The target is ribosomal RNA large subunit methyltransferase H from Eubacteriales.

Target sequence: MYKIRLICVGKLRERWLQEGVKEYDKRLSRFTKLNLIEVAESPDLLPTARLLSEEGQRLTAPLRPGDYTIALDLHGQLPPDSEAFAKQLEQALDRSGGQLSFLIAGSNGYAPEILAKVNERWALSPLTLPHLLTRLVFLEQLYRAFKILSGETYHK

Starting nanobody sequence: EVQLVESGGGLVQPGGSLRLSCAASDYLSNFGIVGWYRQAPGKGREFVAAILLRGLTNYADSVKGRFTISRDNSKNTVYLQMNSLRAEDTAVYYCAADRIGSDEYDYWGQGTQVTVSS

A model of the two together, with the target as the first chain:
Amino acid sequence: MYKIRLICVGKLRERWLQEGVKEYDKRLSRFTKLNLIEVAESPDLLPTARLLSEEGQRLTAPLRPGDYTIALDLHGQLPPDSEAFAKQLEQALDRSGGQLSFLIAGSNGYAPEILAKVNERWALSPLTLPHLLTRLVFLEQLYRAFKILSGETYHK
Amino acid sequence: EVQLVESGGGLVQPGGSLRLSCAASDYLSNFGIVGWYRQAPGKGREFVAAILLRGLTNYADSVKGRFTISRDNSKNTVYLQMNSLRAEDTAVYYCAADRIGSDEYDYWGQGTQVTVSS
Repeated sequence: MYKIRLICVGKLRERWLQEGVKEYDKRLSRFTKLNLIEVAESPDLLPTARLLSEEGQRLTAPLRPGDYTIALDLHGQLPPDSEAFAKQLEQALDRSGGQLSFLIAGSNGYAPEILAKVNERWALSPLTLPHLLTRLVFLEQLYRAFKILSGETYHK
Repeated sequence: EVQLVESGGGLVQPGGSLRLSCAASDYLSNFGIVGWYRQAPGKGREFVAAILLRGLTNYADSVKGRFTISRDNSKNTVYLQMNSLRAEDTAVYYCAADRIGSDEYDYWGQGTQVTVSS
């Protein structure tokens, strides 16, 4: 089965976000083996460079050499609609041999060395979203992409 | 009522091939996903392969490169071509399908036995 790992900075504290993520994790189970990994945020008291380095180390710790990685990044590839996103996902599944790891940084973004090492950078929106909400939005968009690939018309 | 009927199982030597068929009593274009699962004696049911309506295919790691799922809409049939068969592929193979828009497999076949033995 396709394996999708989602490695995210920050723990969901709010019940509505937890329930939303759990619901889409359930809905995705027919299409992919989803593994959601939460890693700790660094304290805001740290200097920015150290904060990003520590969070970057935690984001990449679950990865193995050769894993296909995609950073969710505002400046990444932005699909014009849901059909294009579904095709973007299908092509990434093919390029990766069916094993994708997505990264969602904390509120301070990525260390530059992380962006230099990922295979692709994807955007969900030209608008800035809070990183914990991005997690839920991304799972909904993955679900929509698989439903489009299974014949449903979602992009109206 | 929709029915899925598997066929093509049997006894085969290691390294051999079989082609399983899953015939649907309704148009395949009404199903978003058709998949194959298998269950060996004393074990849980495990995913083997699936094909989405738009052609995306998905395989268990244990069968990738050896098995190929395909569909023929004109015959309302999904196939599982099984090559390089191994003893560990011995199981009852089940076809499953869901309607477009469903979030679960709505239909399951009765299963067909595949036995790989020298």

All structures and binding outcomes here are computed predictions, and none has been measured by experiment.

## Mutant 1: I100V

The I100V swap shortens a side chain in the binder's CDR3 loop that rests against target G151 and E152. The change is predicted to hurt binding, so the starting design remains the current lead. No reliable bound arrangement emerges for the mutant, though one possibility is that valine is too short to reach this patch.

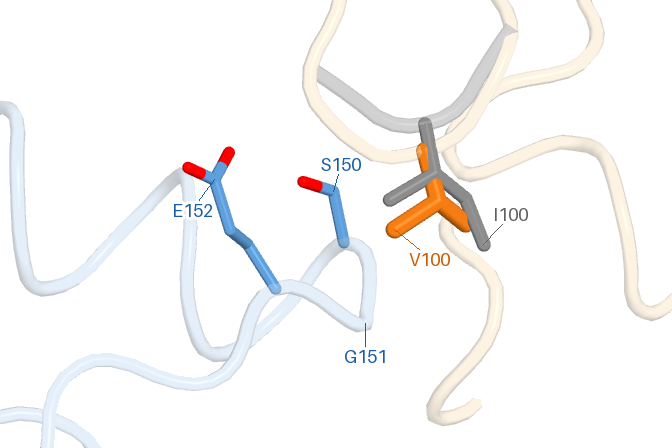
I100V is shown with the old side chain in gray, the new one in orange, and target S150, G151 and E152 in blue. In every panel, a dashed line is a polar contact in that particular model; the text goes by what most predictions agree on, which may be fewer bonds.

## Mutant 2: E104S

E104S removes a negative charge from CDR3, where the glutamate only grazes target R30. With E104S, the binder likely ranks alongside the current lead in predicted binding, and the swap is not kept. Serine grazes R30 too, which suggests that the charge contributes little here.

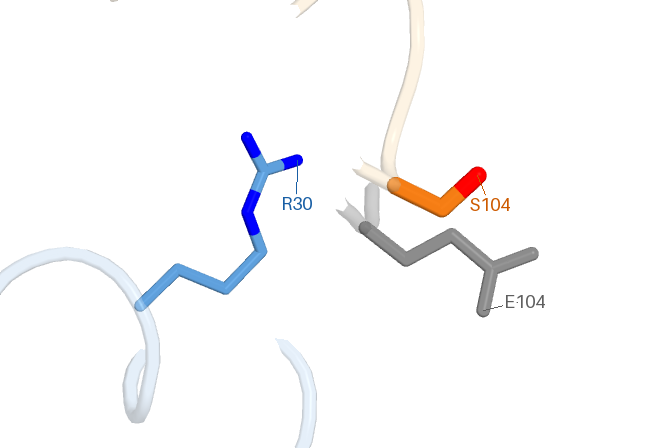
E104S is shown beside target R30.

## Mutant 3: R99K/I100K

R99K/I100K places adjacent lysines in CDR3. Binder R99 has no lasting contact with the target, while I100 lies against target G151 and E152. What the pair does to predicted binding is strengthen it, and this mutant becomes the current lead.

K99 makes no lasting contact either, and K100 only brushes G151 and E152. The gains appear nearby: the backbone of binder G101 hydrogen-bonds to target E152, binder D103 settles against target Y143, and binder Y105 meets target R30. The loop may be seating itself better, but neither swap can be credited alone.

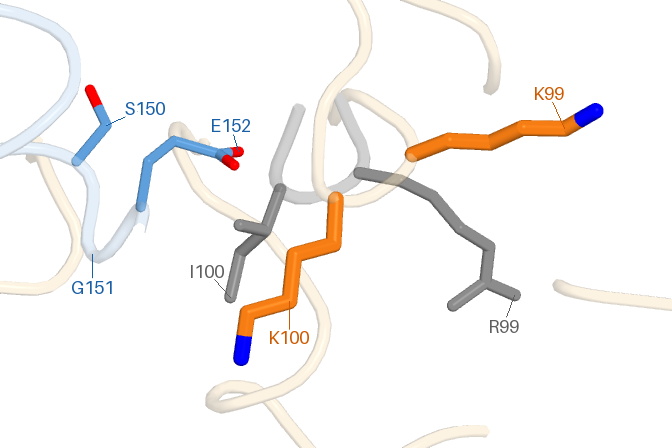
R99K/I100K is shown with target S150, G151 and E152.

## Mutant 4: E104Y/Y105W

E104Y/Y105W enlarges two CDR3 residues: E104, which skims target R30, and Y105, which leans on it. The change is predicted to hurt binding badly and is dropped. The mutant cannot be placed on the target with confidence. The larger rings may crowd the helix carrying R30, although their separate effects are unknown.

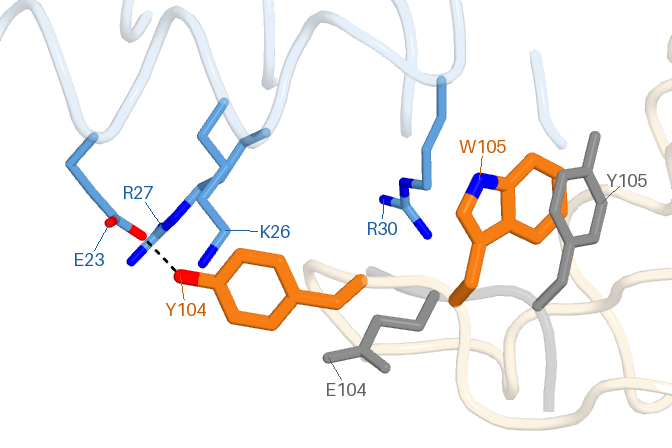
E104Y/Y105W is shown with target E23, K26, R27 and R30.

## Mutant 5: G101Y

G101Y adds an aromatic ring at a CDR3 glycine whose backbone hydrogen-bonds to target E152. With G101Y, the binder is expected to rank far below the current lead, so glycine stays.

Tyrosine keeps that bond, presses against E152 and adds a hydrogen bond to the backbone of target T153. These contacts do not explain the loss. The loop may need a backbone shape that glycine adopts more easily than other residues.

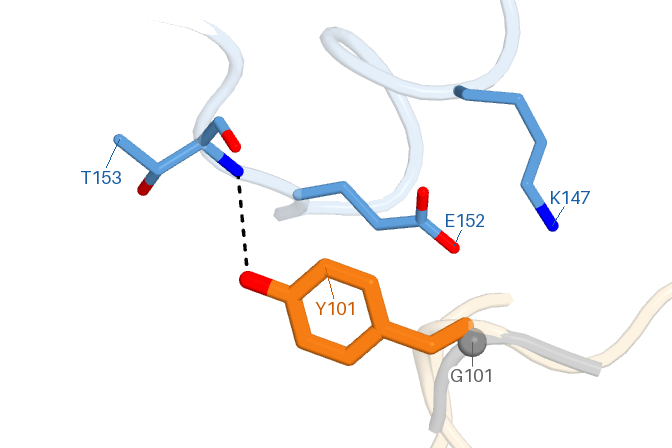
G101Y is shown with target K147, E152 and T153.

## Mutant 6: N58S/S102T

N58S/S102T alters two binder loops. In CDR2, N58 sits against target M1 and Y2 and hydrogen-bonds to the target backbone at Y2 and F31. In CDR3, the backbone of S102 hydrogen-bonds to target R30 and K147. What the pair does to modelled binding is weaken it greatly, and neither swap is kept.

No dependable complex is predicted. Serine may be too short to replace asparagine's bonds, or threonine's branch may disturb CDR3, and this mutant cannot separate the two.

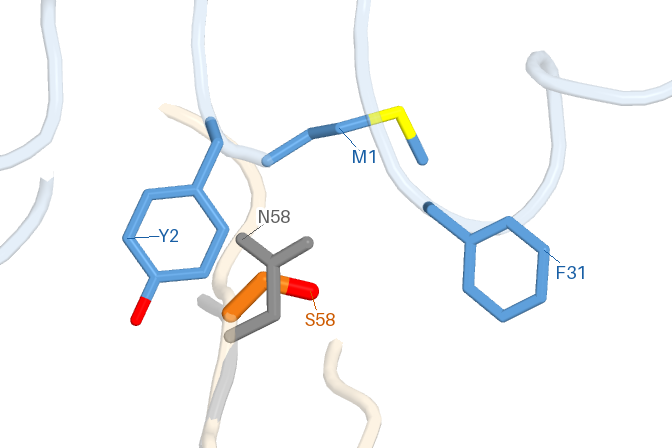
The N58S swap is shown with target M1, Y2 and F31.

## Mutant 7: L53G

L53G removes a CDR2 side chain that lies against target S150 and G151. The change is predicted to help binding, and it joins R99K/I100K in the current lead.

G53 forms a backbone-to-backbone hydrogen bond with S150. Binder D98 now rests on target R30, while binder K100 hydrogen-bonds to the backbone of target G151 and lies along target E152. Leucine has little hydrophobic surface to bury against serine and glycine, and removing it probably lets the backbones draw closer.

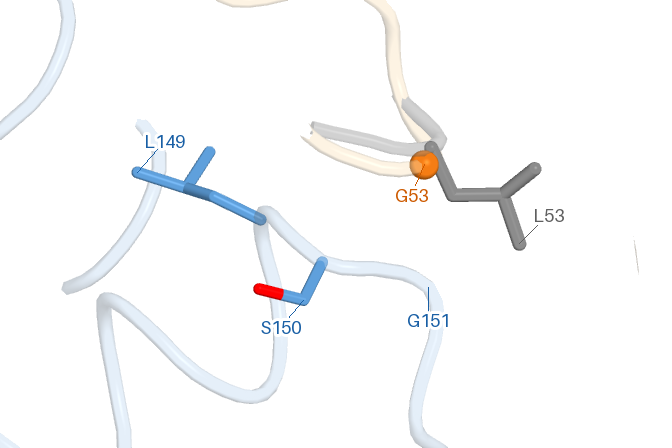
L53G is shown with target L149, S150 and G151.

## Mutant 8: G101E

G101E puts an acidic side chain on the CDR3 glycine whose backbone bonds to target E152. With G101E, the binder likely falls below the current lead in predicted affinity, and the swap is set aside.

The bond disappears, and E101 only brushes target K147 and E152, although the backbone of binder K100 gains a hydrogen bond to K147. Repulsion from E152 may contribute, but uncharged tyrosine also loses here, so a preference for glycine fits both results better.

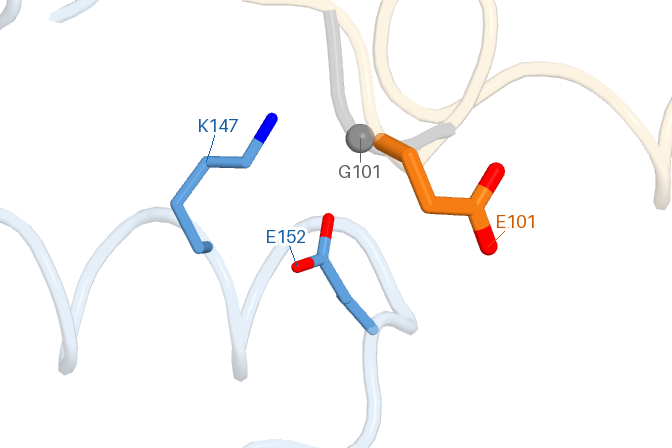
G101E is shown with target K147 and E152.

## Mutant 9: L56I

L56I moves the branch point of a CDR2 side chain that touches target Y2. What L56I does to computed binding is weaken it sharply, so leucine stays.

Isoleucine reaches target E90 and L149 as well as Y2. In CDR3, however, D98 and D103 lose their packing against target R30 and Y143, respectively, and K100 loses its hydrogen bond to target G151. Branching next to the backbone may shift the whole binder, trading distant contacts for local ones.

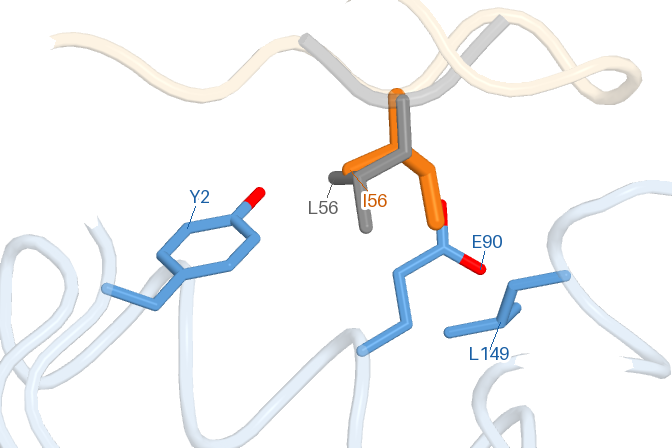
L56I is shown with target Y2, E90 and L149.

## Mutant 10: R54T

R54T replaces a CDR2 arginine that forms a salt bridge with target E83, lies against target I148 and L149, and hydrogen-bonds to the backbone of both. The change is predicted to hurt binding severely and is not kept.

Threonine still touches L149 and bonds to its backbone, but no longer engages E83 or I148. Binder D103 also loses its packing with target Y143 and its salt bridge to target K147. Arginine's reach and charge appear to steady the interface well beyond CDR2.

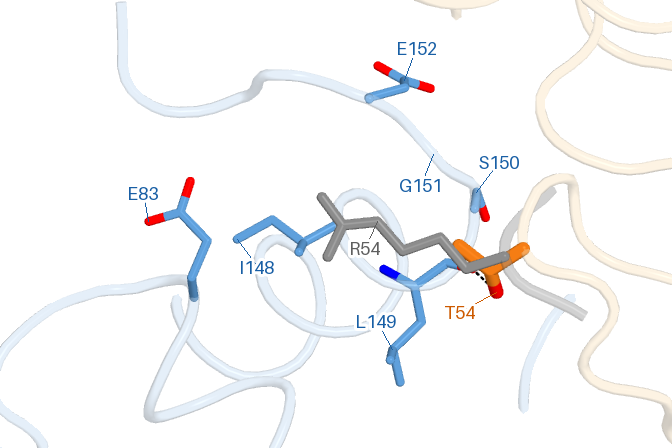
R54T is shown with target E83 and the stretch from I148 to E152.

## Mutant 11: I33G/G53L

I33G/G53L strips away a CDR1 side chain that rests on target F31 and restores leucine where binder G53 bonds to the backbone of target S150. With both swaps, the binder is expected to rank far below the current lead, which stays unchanged.

The modelled placement is too uncertain to read contacts from. Undoing L53G probably costs something, and losing the hydrophobic contact with F31 may add to it, but the effect of I33G is not isolated.

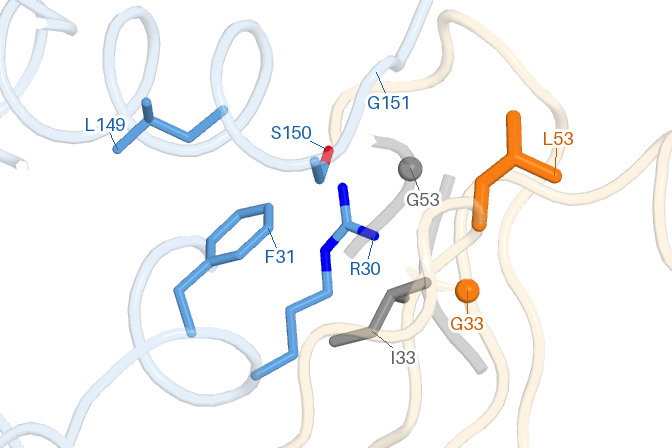
I33G/G53L is shown with target R30, F31, L149, S150 and G151.

## Mutant 12: R54Y/Y59F

R54Y/Y59F changes two CDR2 residues. R54 engages target E83, I148 and L149, and Y59 pairs its backbone with that of target M1. What these swaps do to predicted binding is weaken it greatly, and both are dropped.

No trustworthy bound structure results. Tyrosine cannot form arginine's salt bridge, whereas phenylalanine could keep a backbone bond, so R54Y is the likelier cause, though that remains an inference.

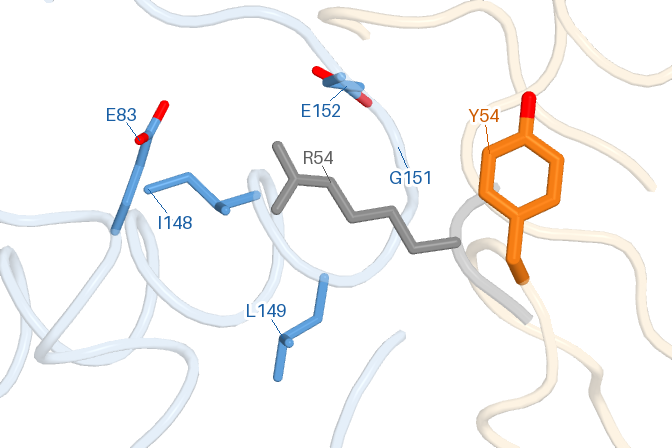
The R54Y swap is shown with target E83, I148, L149, G151 and E152.

## Mutant 13: G32N

G32N adds a polar side chain at a CDR1 glycine in faint contact with target S150. The change is predicted to hurt binding substantially, so the current lead keeps glycine.

Asparagine touches target S150 and E152 and hydrogen-bonds to the latter. Meanwhile, binder L52 comes off S150, binder K64 loses its bond to the backbone of target G97, and binder D98 loses its packing against target R30. The added side chain may act as a wedge between the proteins.

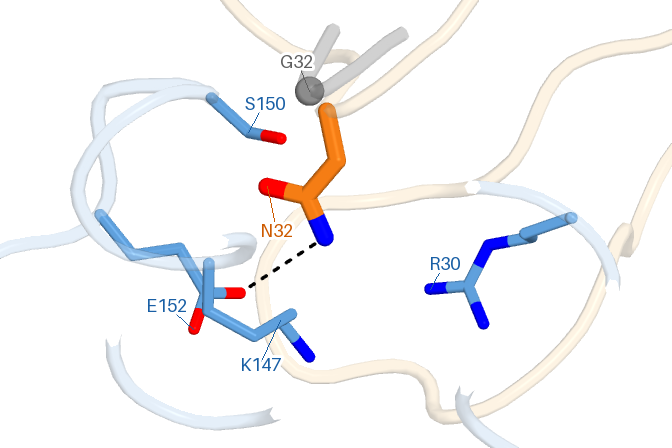
G32N is shown with target R30, K147, S150 and E152.

## Mutant 14: N58R

N58R puts a long, charged residue in place of the CDR2 asparagine that nestles against target M1 and Y2 and bonds to the target backbone at Y2 and F31. With N58R, the binder likely ranks far below the current lead in computed binding, and the swap is discarded.

The mutant finds no convincing position on the target. Together with the earlier mutant containing N58S, this suggests that the site suits the size and hydrogen-bonding pattern of a short amide.

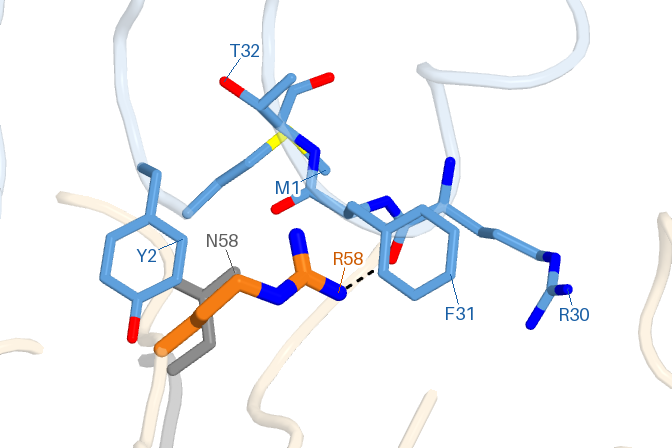
N58R is shown with target M1, Y2, R30, F31 and T32.

## Mutant 15: R54K

R54K keeps the positive charge of the CDR2 residue that pairs with target E83 and contacts target I148 and L149. What R54K does to modelled binding is weaken it, so arginine stays.

Lysine retains the backbone bond with L149 and rests on target L149 and G151, but misses E83 and I148. Binder D98 and D103 lose their packing with target R30 and Y143, and D103 loses its salt bridge to target K147. Lysine costs less than threonine, so charge probably helps, but arginine's longer, forked side chain seems to matter too.

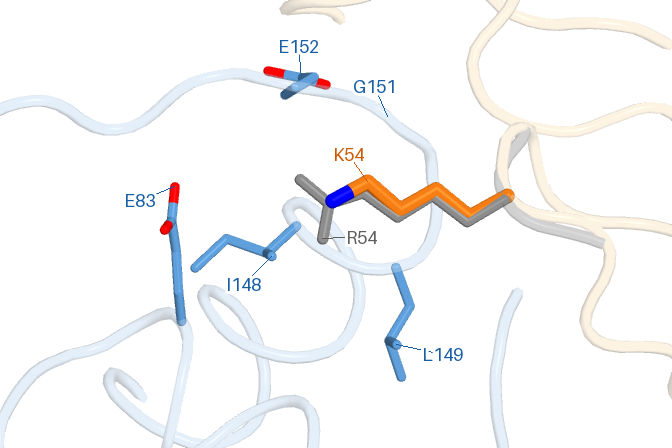
R54K is shown with target E83, I148, L149, G151 and E152.

## Mutant 16: T57I/Y59N

T57I/Y59N alters CDR2 residues that hydrogen-bond through their backbones, T57 to target Y2 and Y59 to target M1. The change is predicted to hurt binding and is not carried forward.

Those bonds survive, yet binder D98 loses its packing with target R30, and binder D103 loses its packing with target Y143 and its salt bridge to target K147. The local contacts offer no explanation, but one or both original side chains may help orient the binder.

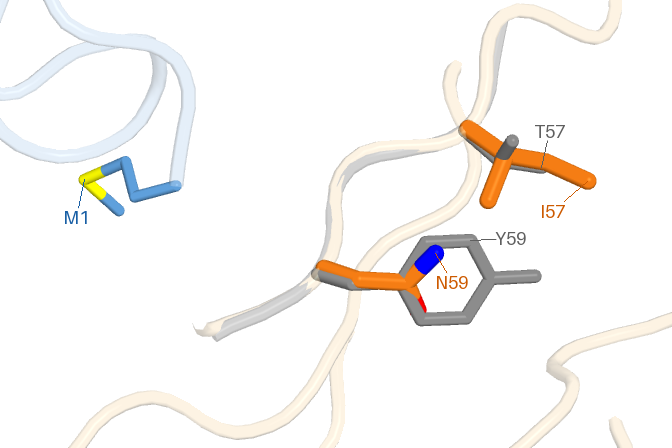
T57I/Y59N is shown with target M1.

## Mutant 17: G32Y

G32Y places a large ring at the CDR1 glycine that skims target S150. With G32Y, the binder is expected to rank far below the current lead, and the swap is left out. No bound arrangement is predicted with confidence. Since asparagine also fares poorly here, there is probably little room for a side chain.

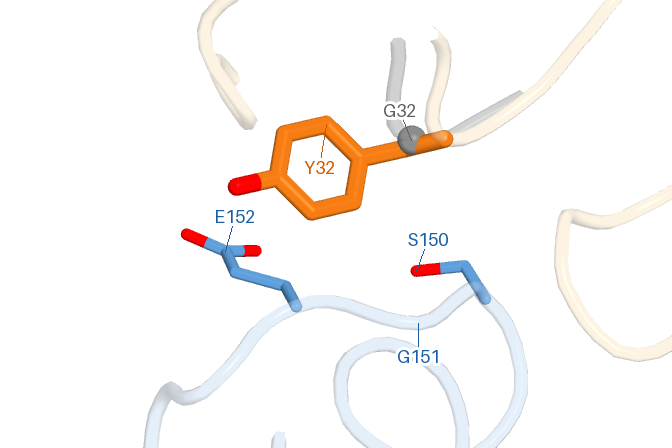
G32Y is shown with target S150, G151 and E152.

## What the target wants from a binder

The best design overall is mutant 7, which carries L53G/R99K/I100K. Its predicted binding is far better than that of the starting nanobody, and its interface is modelled with moderate confidence.

Final sequence: EVQLVESGGGLVQPGGSLRLSCAASDYLSNFGIVGWYRQAPGKGREFVAAILGRGLTNYADSVKGRFTISRDNSKNTVYLQMNSLRAEDTAVYYCAADKKGSDEYDYWGQGTQVTVSS

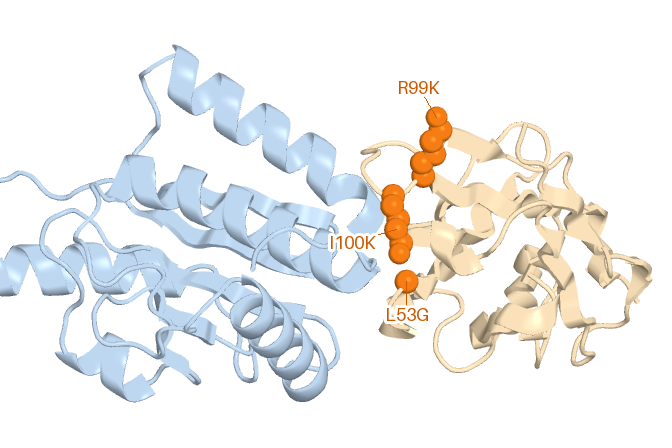
The final complex is shown with the target in pale blue, the binder in pale orange, and the side chains that differ from the start as orange spheres.

In CDR2, the predictions favor arginine at 54 to reach target E83 and the helix end at I148 and L149, and glycine at 53 to approach the backbone of target S150. Against the target's N-terminus, they favor leucine at 56 and asparagine at 58, with binder T57 and Y59 left intact. In CDR1, they favor glycine at 32 and, less certainly, a hydrophobic residue at 33 against target F31.

In CDR3, the predictions favor lysines at 99 and 100, supported only as a pair, and glycine at 101. The best model also matches acidic binder residues to a basic patch, with D98 pairing with target R30 and D103 with target R27 and K147, although neither aspartate is tested by a swap. Binder position 104 tolerates serine.

The predictions argue against adding side chains at binder positions 32 and 101, shortening 100 to valine, enlarging 104 and 105 together, and even conservative swaps at 54 and 56. They favor keeping CDR2 and CDR3 seated together over gaining contacts at any single residue.